User: The target is a lipocalin-like domain-containing protein from Filimonas.

Target sequence: MSVKKRLFTWMGIAAMGSFAFYACSKEEETTNGLEVYSQSVLGRWNVVYQGQFNNTDTTRDTIVGTDADFMDFGKNDTVMSNTILFGEDTSPFTILNVQRFLIGADTVHNASLVSGMLNLYIRQPLTDSTYTQWWVDLKKAD

Starting nanobody, numbered sequentially along the chain: EVQLVESGGGVVQPGGSLRLSCVASRITFDIYFMAWYRQTPGNQRDWLATIFPNGNADYADSVKGRFTVSRDNAKNTVYLQMNSLRPEDTALYYCRDERHDYWGQGTLVTVSS

This is the structural model for those sequences.
């Protein structure tokens, strides 16, 4: 598998960075961190685990991902997916910030993005103290 | 197997504060939704708060503004800071990972008045 290209962002203080050279990417001056984050989201992600639960249930059923379960965030601002979040789906997406994506008409929350792992969820409140949650743990495909 | 141990419960007066801890051990992955619940006799466990791996939190309306959840990932520990306690906060308090069937034994909080 090819080594992932390191995305370079201009930080303004290149000599202090521990990473390689900041160059070549066109950067939004007011959203530099979001641009780097957005580039990290692009590409294919395989589902490791996913699930759905009501928090009134005391048990949880975690589903192991299969080769058919994925999300692929394209550079054309379209995500193709087969997950518990949407089933088989192709939708436009927008990364609103490091915590929220818009996928089609739905707000999807980013719980974490660390070391090639991405955790997304949708939480729908039902009452003050009850909710339904769908979640997916994703690993970056090589 | 994951093991969860809650601590820090006790008896306090109304208006008082307590800080609960939940230590998780034998965890093989770093990304968890950790949540606090409480239970009174004869009732189901009620959700109070969830803290996400990135440190963001969500709260039930009944505790919003009074309770604060936090985490220390290096110690695999989640905390519940409870302020302005009321007699109706008397309960057995549990933590859990929302993705898995693990509960601790709970820690008792009694708010006496």
């Amino acid at each position: 598998m090819s080594v992932k290209k390191r995305l370079f962002t201009w930080m303004g203080i290149a000599a202090m960075g521990s990473f390689a050279f900041y160059a070549c990417s066109k950067e939004e001056e007011t959203t530099n961190g979001l641009e780097v984050y957005s580039q990290s989201v692009l590409g294919r992600w395989n589902v490791v685990y996913q699930g759905q639960f009501n928090n009134t249930d005391t048990t949880r059923d975690t589903i192991v991902g299969t080769d058919a379960d994925f999300m692929d965030f394209g550079k054309n601002d379209t995500v193709m997916s087969n997950t518990i979040l949407f089933g088989e789906d192709t939708s436009p997406f927008t990364i609103l910030n490091v915590q929220r994506f818009l996928i089609g008409a739905d707000t999807v929350h980013n719980a974490s993005l660390v070391s090639g792992m991405l955790n997304l969820y949708i939480r729908q409140p039902l009452t003050d103290s009850t909710y339904t949650q769908w979640w997916v743990d994703l690993k970056k495909a090589d | 197997e994951v093991q969860l141990v809650e601590s820090g419960g006790g008896v306090v007066q109304p208006g008082g504060s307590l800080r609960l801890s939940c230590v998780a051990s034998r965890i093989t992955f770093d990304i968890y939704f950790m949540a606090w619940y409480r239970q009174t006799p004869g009732n189901q466990r009620d959700w109070l708060a969830t803290i996400f791996p990135n440190g963001n939190a969500d709260y039930a309306d009944s505790v919003k503004g009074r309770f604060t959840v936090s985490r220390d990932n290096a110690k695999n520990t989640v905390y519940l800071q409870m302020n302005s306690l009321r007699p109706e906060d008397t309960a057995l308090y549990y933590c859990r990972d929302e993705r898995h069937d693990y509960w601790g034994q709970g820690t008792l909080v009694t708010v006496s008045s």

All structures and binding outcomes here are predictions, with no experiment behind them.

What's F52L+E98P likely to do to binding?

Advisor: Likely diminish it greatly. In the starting binder, Phe52 lies against target Tyr121 and Arg123. Binder Glu98 touches target Phe53, hydrogen-bonds to Tyr131, and holds Arg60 through a salt bridge and a backbone hydrogen bond. Proline lacks both the charge and a backbone NH, while leucine lacks the ring, so either mutation could be responsible. The variant has no reliable pose, and the starting design remains the incumbent.

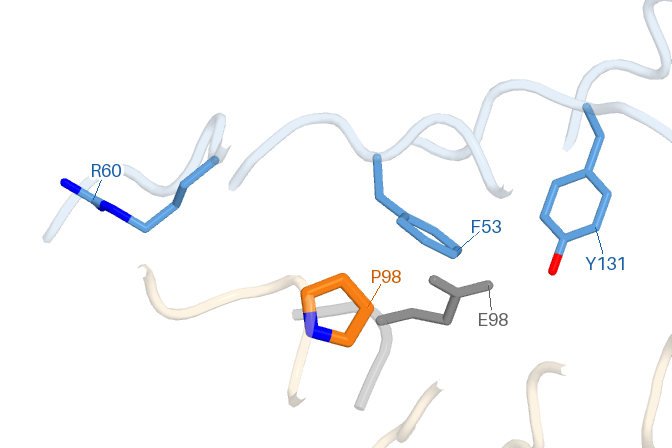
E98P is shown with the old side chain in gray, the new one in orange, and target Phe53, Arg60 and Tyr131 in blue. Here and below, any dashes link polar atoms that lie close in one sampled model; the text goes by what most predictions agree on, which may be fewer bonds.

User: Determine whether F33S+F52M+D58Q retains, exceeds, or falls short of the incumbent's binding.

Advisor: It is predicted to fall far short. The binder gives up the Phe33 ring on target Trp135, the Phe52 ring on target Tyr121, and the Asp58 charge that pairs with target Arg123. No dependable pose emerges, and these losses cannot be separated.

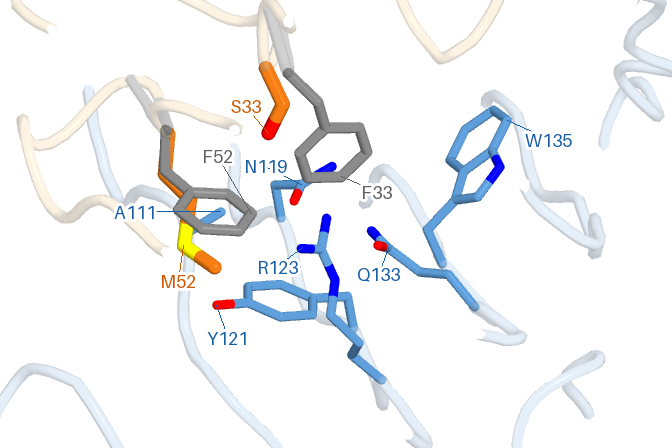
F52M and F33S are overlaid on the earlier pose, near target Tyr121, Arg123 and Trp135.

User: Would you expect F33T+N56Q+D101L to loosen the binder's hold?

Advisor: Yes, the modelled hold loosens sharply. In the incumbent, Phe33 meets target Trp135, Asn56 grazes target Gln99, and Asp101 rests on target Thr59. Threonine may be too small to replace the ring, but the variant cannot be placed with confidence, and the other mutations could contribute.

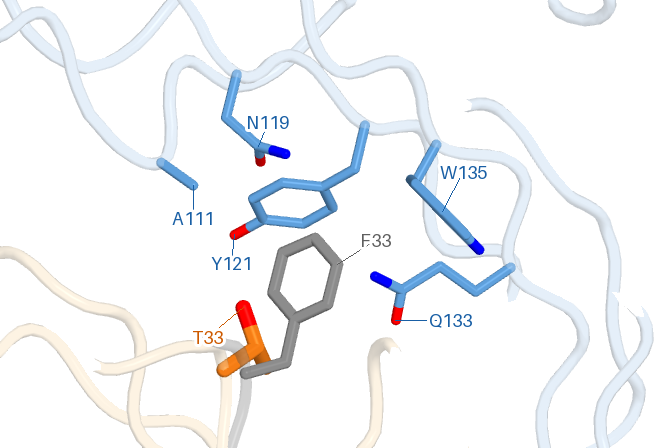
F33T is overlaid on the earlier pose, near target Asn119, Tyr121 and Trp135.

User: N56L+D58G: keep or toss, binding-wise?

Advisor: Toss; predicted binding is far worse, with no trustworthy pose. Binder Asn56 only brushes target Gln99, so the likelier cost is losing the salt bridge from binder Asp58 to target Arg123. Glycine may also make the backbone too flexible.

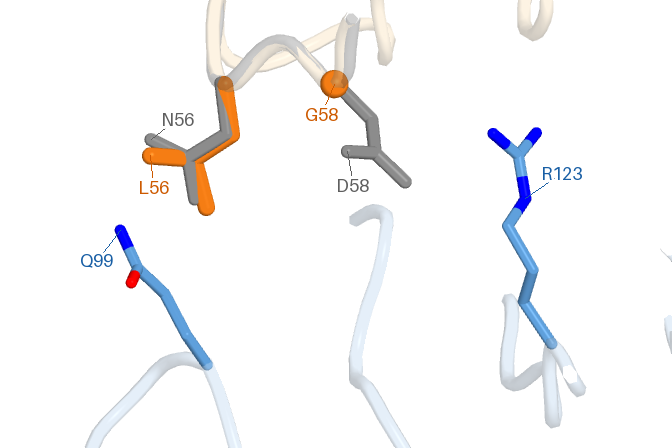
N56L and D58G are overlaid on the earlier pose, beside target Gln99 and Arg123.

User: Would P53A+E98Q be a gain or a loss for binding?

Advisor: A large predicted loss, leaving the new contacts uncertain. Binder Pro53 sits against target Ala111 and Ser112, and alanine would relax that part of CDR2. Glutamine keeps the size of binder Glu98 but cannot form its salt bridge to target Arg60. That suggests the charge matters, though P53A clouds the comparison.

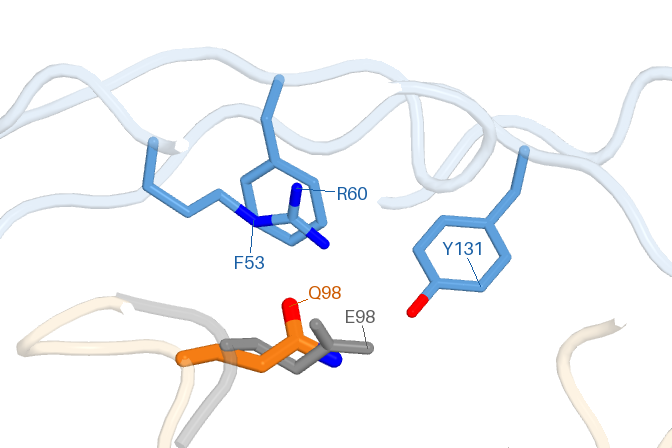
E98Q is overlaid on the earlier pose, with target Phe53, Arg60 and Tyr131.

User: Does P53N+N54D+H100F strengthen binding?

Advisor: Yes, predicted binding is much stronger, and this variant becomes the incumbent. Where binder His100 hardly reaches target Arg60 and Thr62, Phe100 settles against target Tyr49 and Thr62, plausibly because a larger, less polar ring suits that surface.

Binder Asn53 keeps proline's contact with target Ala111 and adds a hydrogen bond to its backbone. Binder Asp54 trades asparagine's bonds to the backbone of target Asn110 and Ala111 for contact with Phe21 and Gln99. The pose also shifts, bringing binder Phe29 onto target Tyr49 and binder Tyr32 onto target Ala111 and Ser112. No single mutation can take the credit.

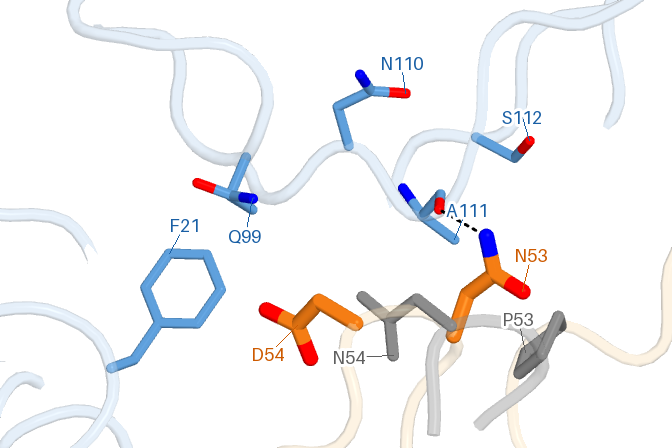
N54D and P53N are shown with target Phe21, Gln99, Asn110, Ala111 and Ser112.

User: What's F33S+E98Q likely to do to the new incumbent's binding?

Advisor: Likely diminish it severely. Binder Phe33 now spans target Asn119, Tyr121 and Trp135, a surface serine is probably too small to cover. E98Q again removes the charge facing target Arg60. Either loss could explain why no convincing complex forms.

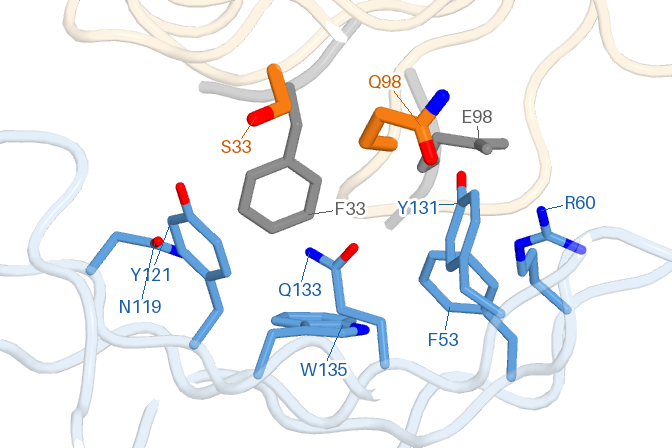
E98Q and F33S are overlaid on the earlier pose, near target Arg60, Asn119, Tyr121 and Trp135.

User: Does F33L+T50S retain, exceed, or fall short of the incumbent's binding?

Advisor: It roughly retains it in the prediction, so the incumbent stays. Binder Leu33 leaves the ring's partners and only skims target Phe53, Arg123, Tyr131 and Gln133. Binder Ser50 loses threonine's hydrogen bonds to target Arg123 and Tyr131. New packing elsewhere, including binder Asp30 on target Ser112 and binder Tyr37 on target Thr58, may compensate. Position 33 may tolerate a sizeable hydrophobic residue better than a small polar one.

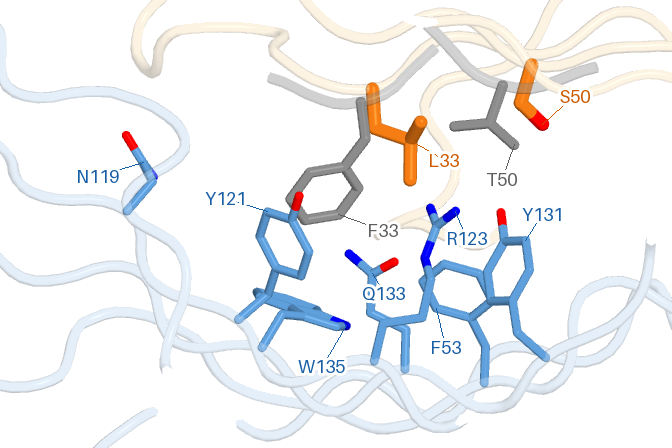
F33L and T50S are shown with target Phe53, Arg123, Tyr131 and Trp135.

User: Would you expect R99Y to loosen the hold?

Advisor: Yes, it is expected to loosen greatly. Binder Arg99 lies on target Trp135, forms a salt bridge with Asp137, and bonds through its backbone to Thr62. Tyrosine yields no credible pose. Since this mutation stands alone, it suggests the site needs a flexible, positive side chain that a neutral ring cannot mimic.

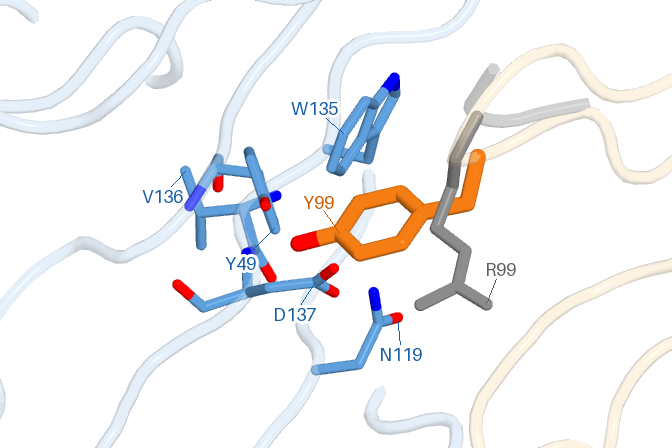
R99Y is overlaid on the earlier pose, near target Tyr49, Trp135 and Asp137.

User: R96L+R99K: keep or toss?

Advisor: Toss; computed binding worsens. Binder Lys99 preserves arginine's contacts, salt bridge included. Binder Leu96 removes a positive charge close to target Arg60, but also loses most of the packing there and a hydrogen bond to the backbone of target Thr58. Binder Phe29 comes away from target Tyr49 and Met117 too. The contacts point toward R96L without clearing R99K.

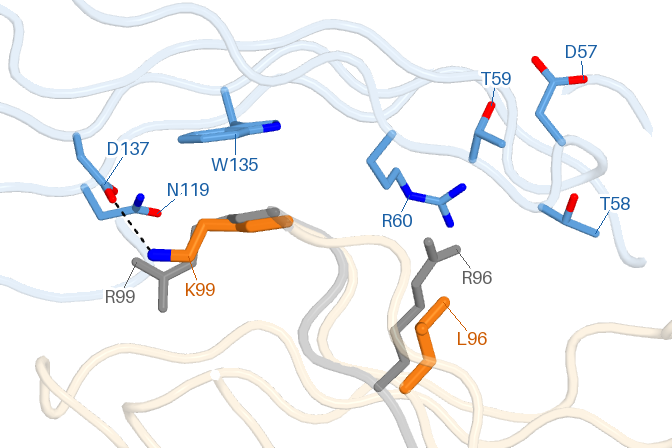
R99K and R96L are shown with target Thr58, Arg60, Trp135 and Asp137.

User: Would F52N be a gain or a loss?

Advisor: A heavy loss, by prediction. Removing the binder's ring from target Tyr121 and Arg123 is enough by itself to leave the pose unresolved. The leucine and methionine variants also fare badly, albeit alongside other mutations, so this patch probably prefers a flat aromatic partner.

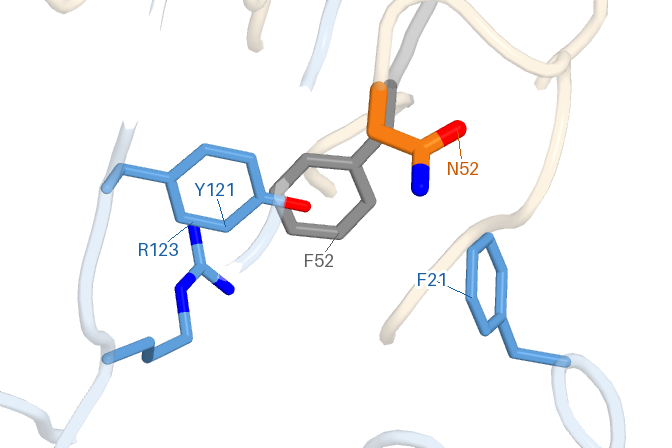
F52N is overlaid on the earlier pose, with target Phe21, Tyr121 and Arg123.

User: Does Y59F strengthen binding?

Advisor: No, predicted binding stays about the same, and the mutation is not carried forward. Binder Tyr59 scarcely meets target Asp128, and Phe59 makes no lasting contact, so the hydroxyl seems dispensable. Binder Asn53 loses its hydrogen bond to target Ala111 and gains contact with Ser112, suggesting that bond is not essential either.

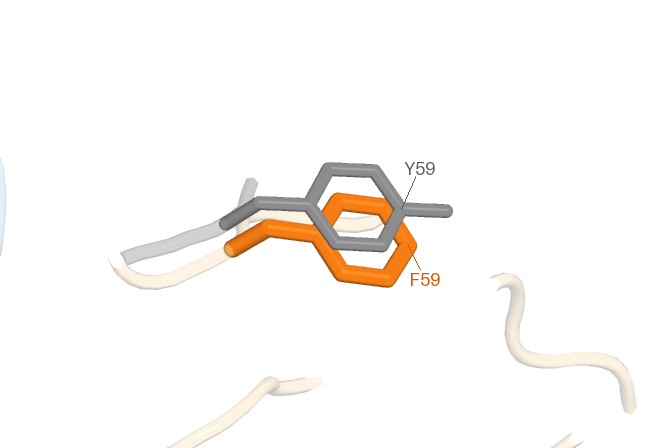
Y59F is shown with no target residue close enough to draw.

User: What's I31L+T50W likely to do to binding?

Advisor: Likely enhance it greatly, making this the incumbent. Binder Thr50 hydrogen-bonds to target Arg123 and Tyr131, whereas Trp50 spreads across target Phe53, Asn54, Asn55, Tyr131 and Gln133. A broad indole plausibly suits these rings and flat amides.

The pose shifts: binder Phe33 and Phe52 both reach target Phe53, while binder Phe52 leaves target Arg123. Binder position 31 makes no consistent contact before or after, so tryptophan is the likelier contributor, although no variant isolates it.

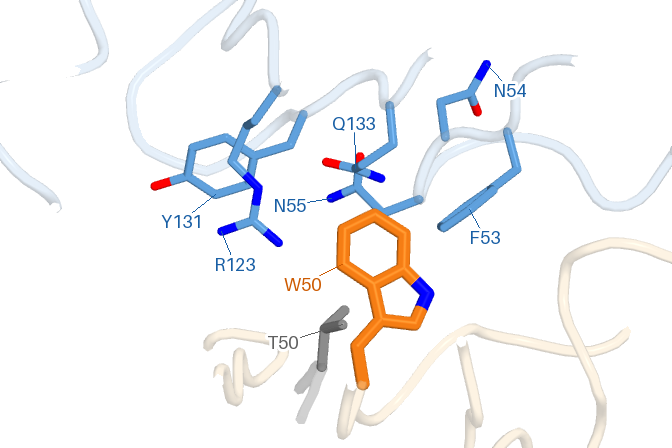
T50W is shown with target Phe53, Asn54, Asn55, Tyr131 and Gln133.

User: Determine whether Y32P retains, exceeds, or falls short of that incumbent's binding.

Advisor: It exceeds it in the prediction and takes over as incumbent. Binder Tyr32 touches target Ser112, Asn119 and Asp137, while proline keeps only Asn119. Binder Phe29 also loses target Tyr49, so the contacts do not explain the gain. Proline might hold CDR1 in a favorable shape.

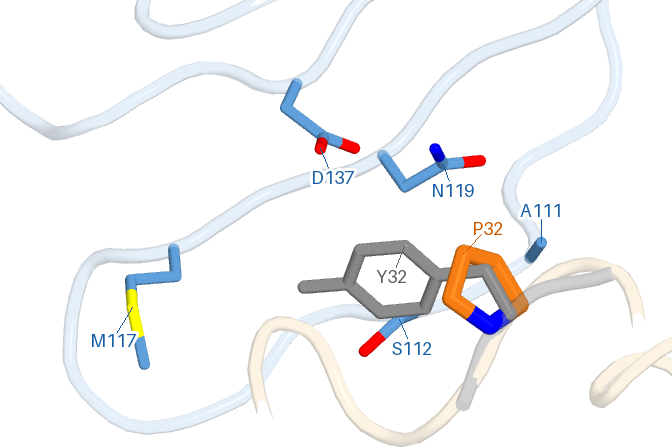
Y32P is shown with target Ser112, Asn119 and Asp137.

User: Would you expect N53D+D58P to loosen the hold?

Advisor: Yes, the predicted hold is far looser, with no well-defined pose. Binder Asn53 hydrogen-bonds to the backbone of target Ala111, where aspartate would bring a charge and no side-chain donor. D58P removes the salt bridge to target Arg123 and may distort the binder's backbone. Either could be at fault.

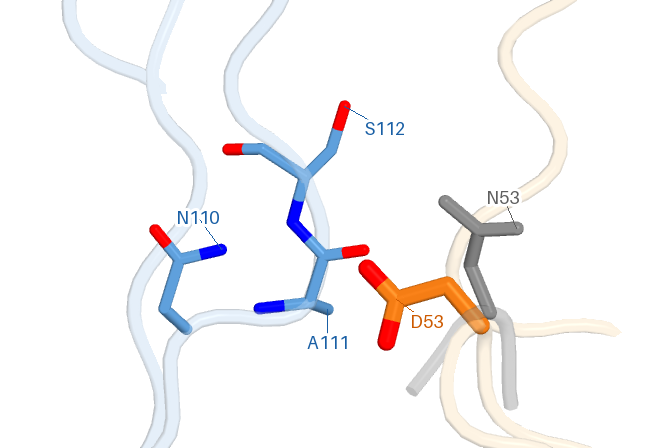
N53D is overlaid on the earlier pose, beside target Asn110, Ala111 and Ser112.

User: W50M+F100N: keep or toss, binding-wise?

Advisor: Toss; modelled binding worsens drastically, and the binder has no reliable placement. Methionine probably cannot match the spread of binder Trp50 around target Phe53 and Tyr131, while F100N takes the ring off target Tyr49 and Thr62. Their separate costs are unknown.

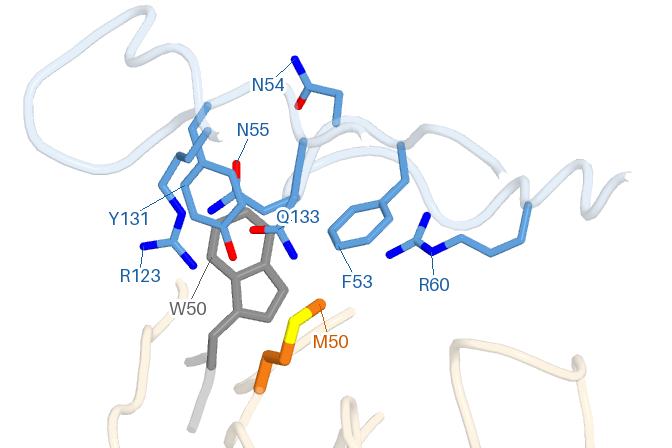
W50M is overlaid on the earlier pose, near target Phe53, Asn55, Tyr131 and Gln133.

User: Which design is best overall, and what does this target want from a binder?

Advisor: The best carries P53N+N54D+H100F, I31L+T50W and Y32P. It has a confidently modelled interface and is predicted to bind far better than the start.

Final sequence: EVQLVESGGGVVQPGGSLRLSCVASRITFDLPFMAWYRQTPGNQRDWLAWIFNDGNADYADSVKGRFTVSRDNAKNTVYLQMNSLRPEDTALYYCRDERFDYWGQGTLVTVSS

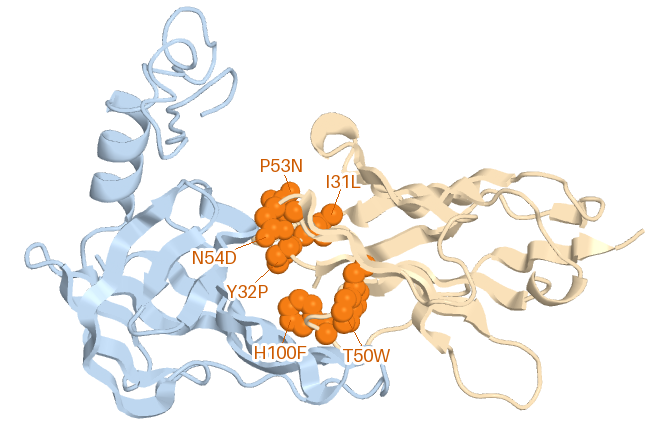
The final complex shows the target in pale blue, the binder in pale orange, and side chains that differ from the start as orange spheres.

The predictions favor aromatic binder residues over the target's strands: Phe33, Trp50 and Phe52 across target Phe53, Tyr121, Tyr131 and Trp135, and binder Phe100 against target Tyr49. The evidence is most direct for Phe52, while position 33 accepts leucine in one combination.

Around that core, they favor matched charges, with binder Asp58, Glu98 and Arg99 facing target Arg123, Arg60 and Asp137, respectively, though only Arg99 is changed alone. They also favor proline at binder position 32 and, less certainly, polar Asn53 and Asp54 near target Ala111, and binder Arg96 reaching the backbone of target Thr58.

They argue against replacing the binder's core rings with small polar side chains, neutralizing its salt bridges, or assuming that an aromatic residue helps where the target offers a charged partner.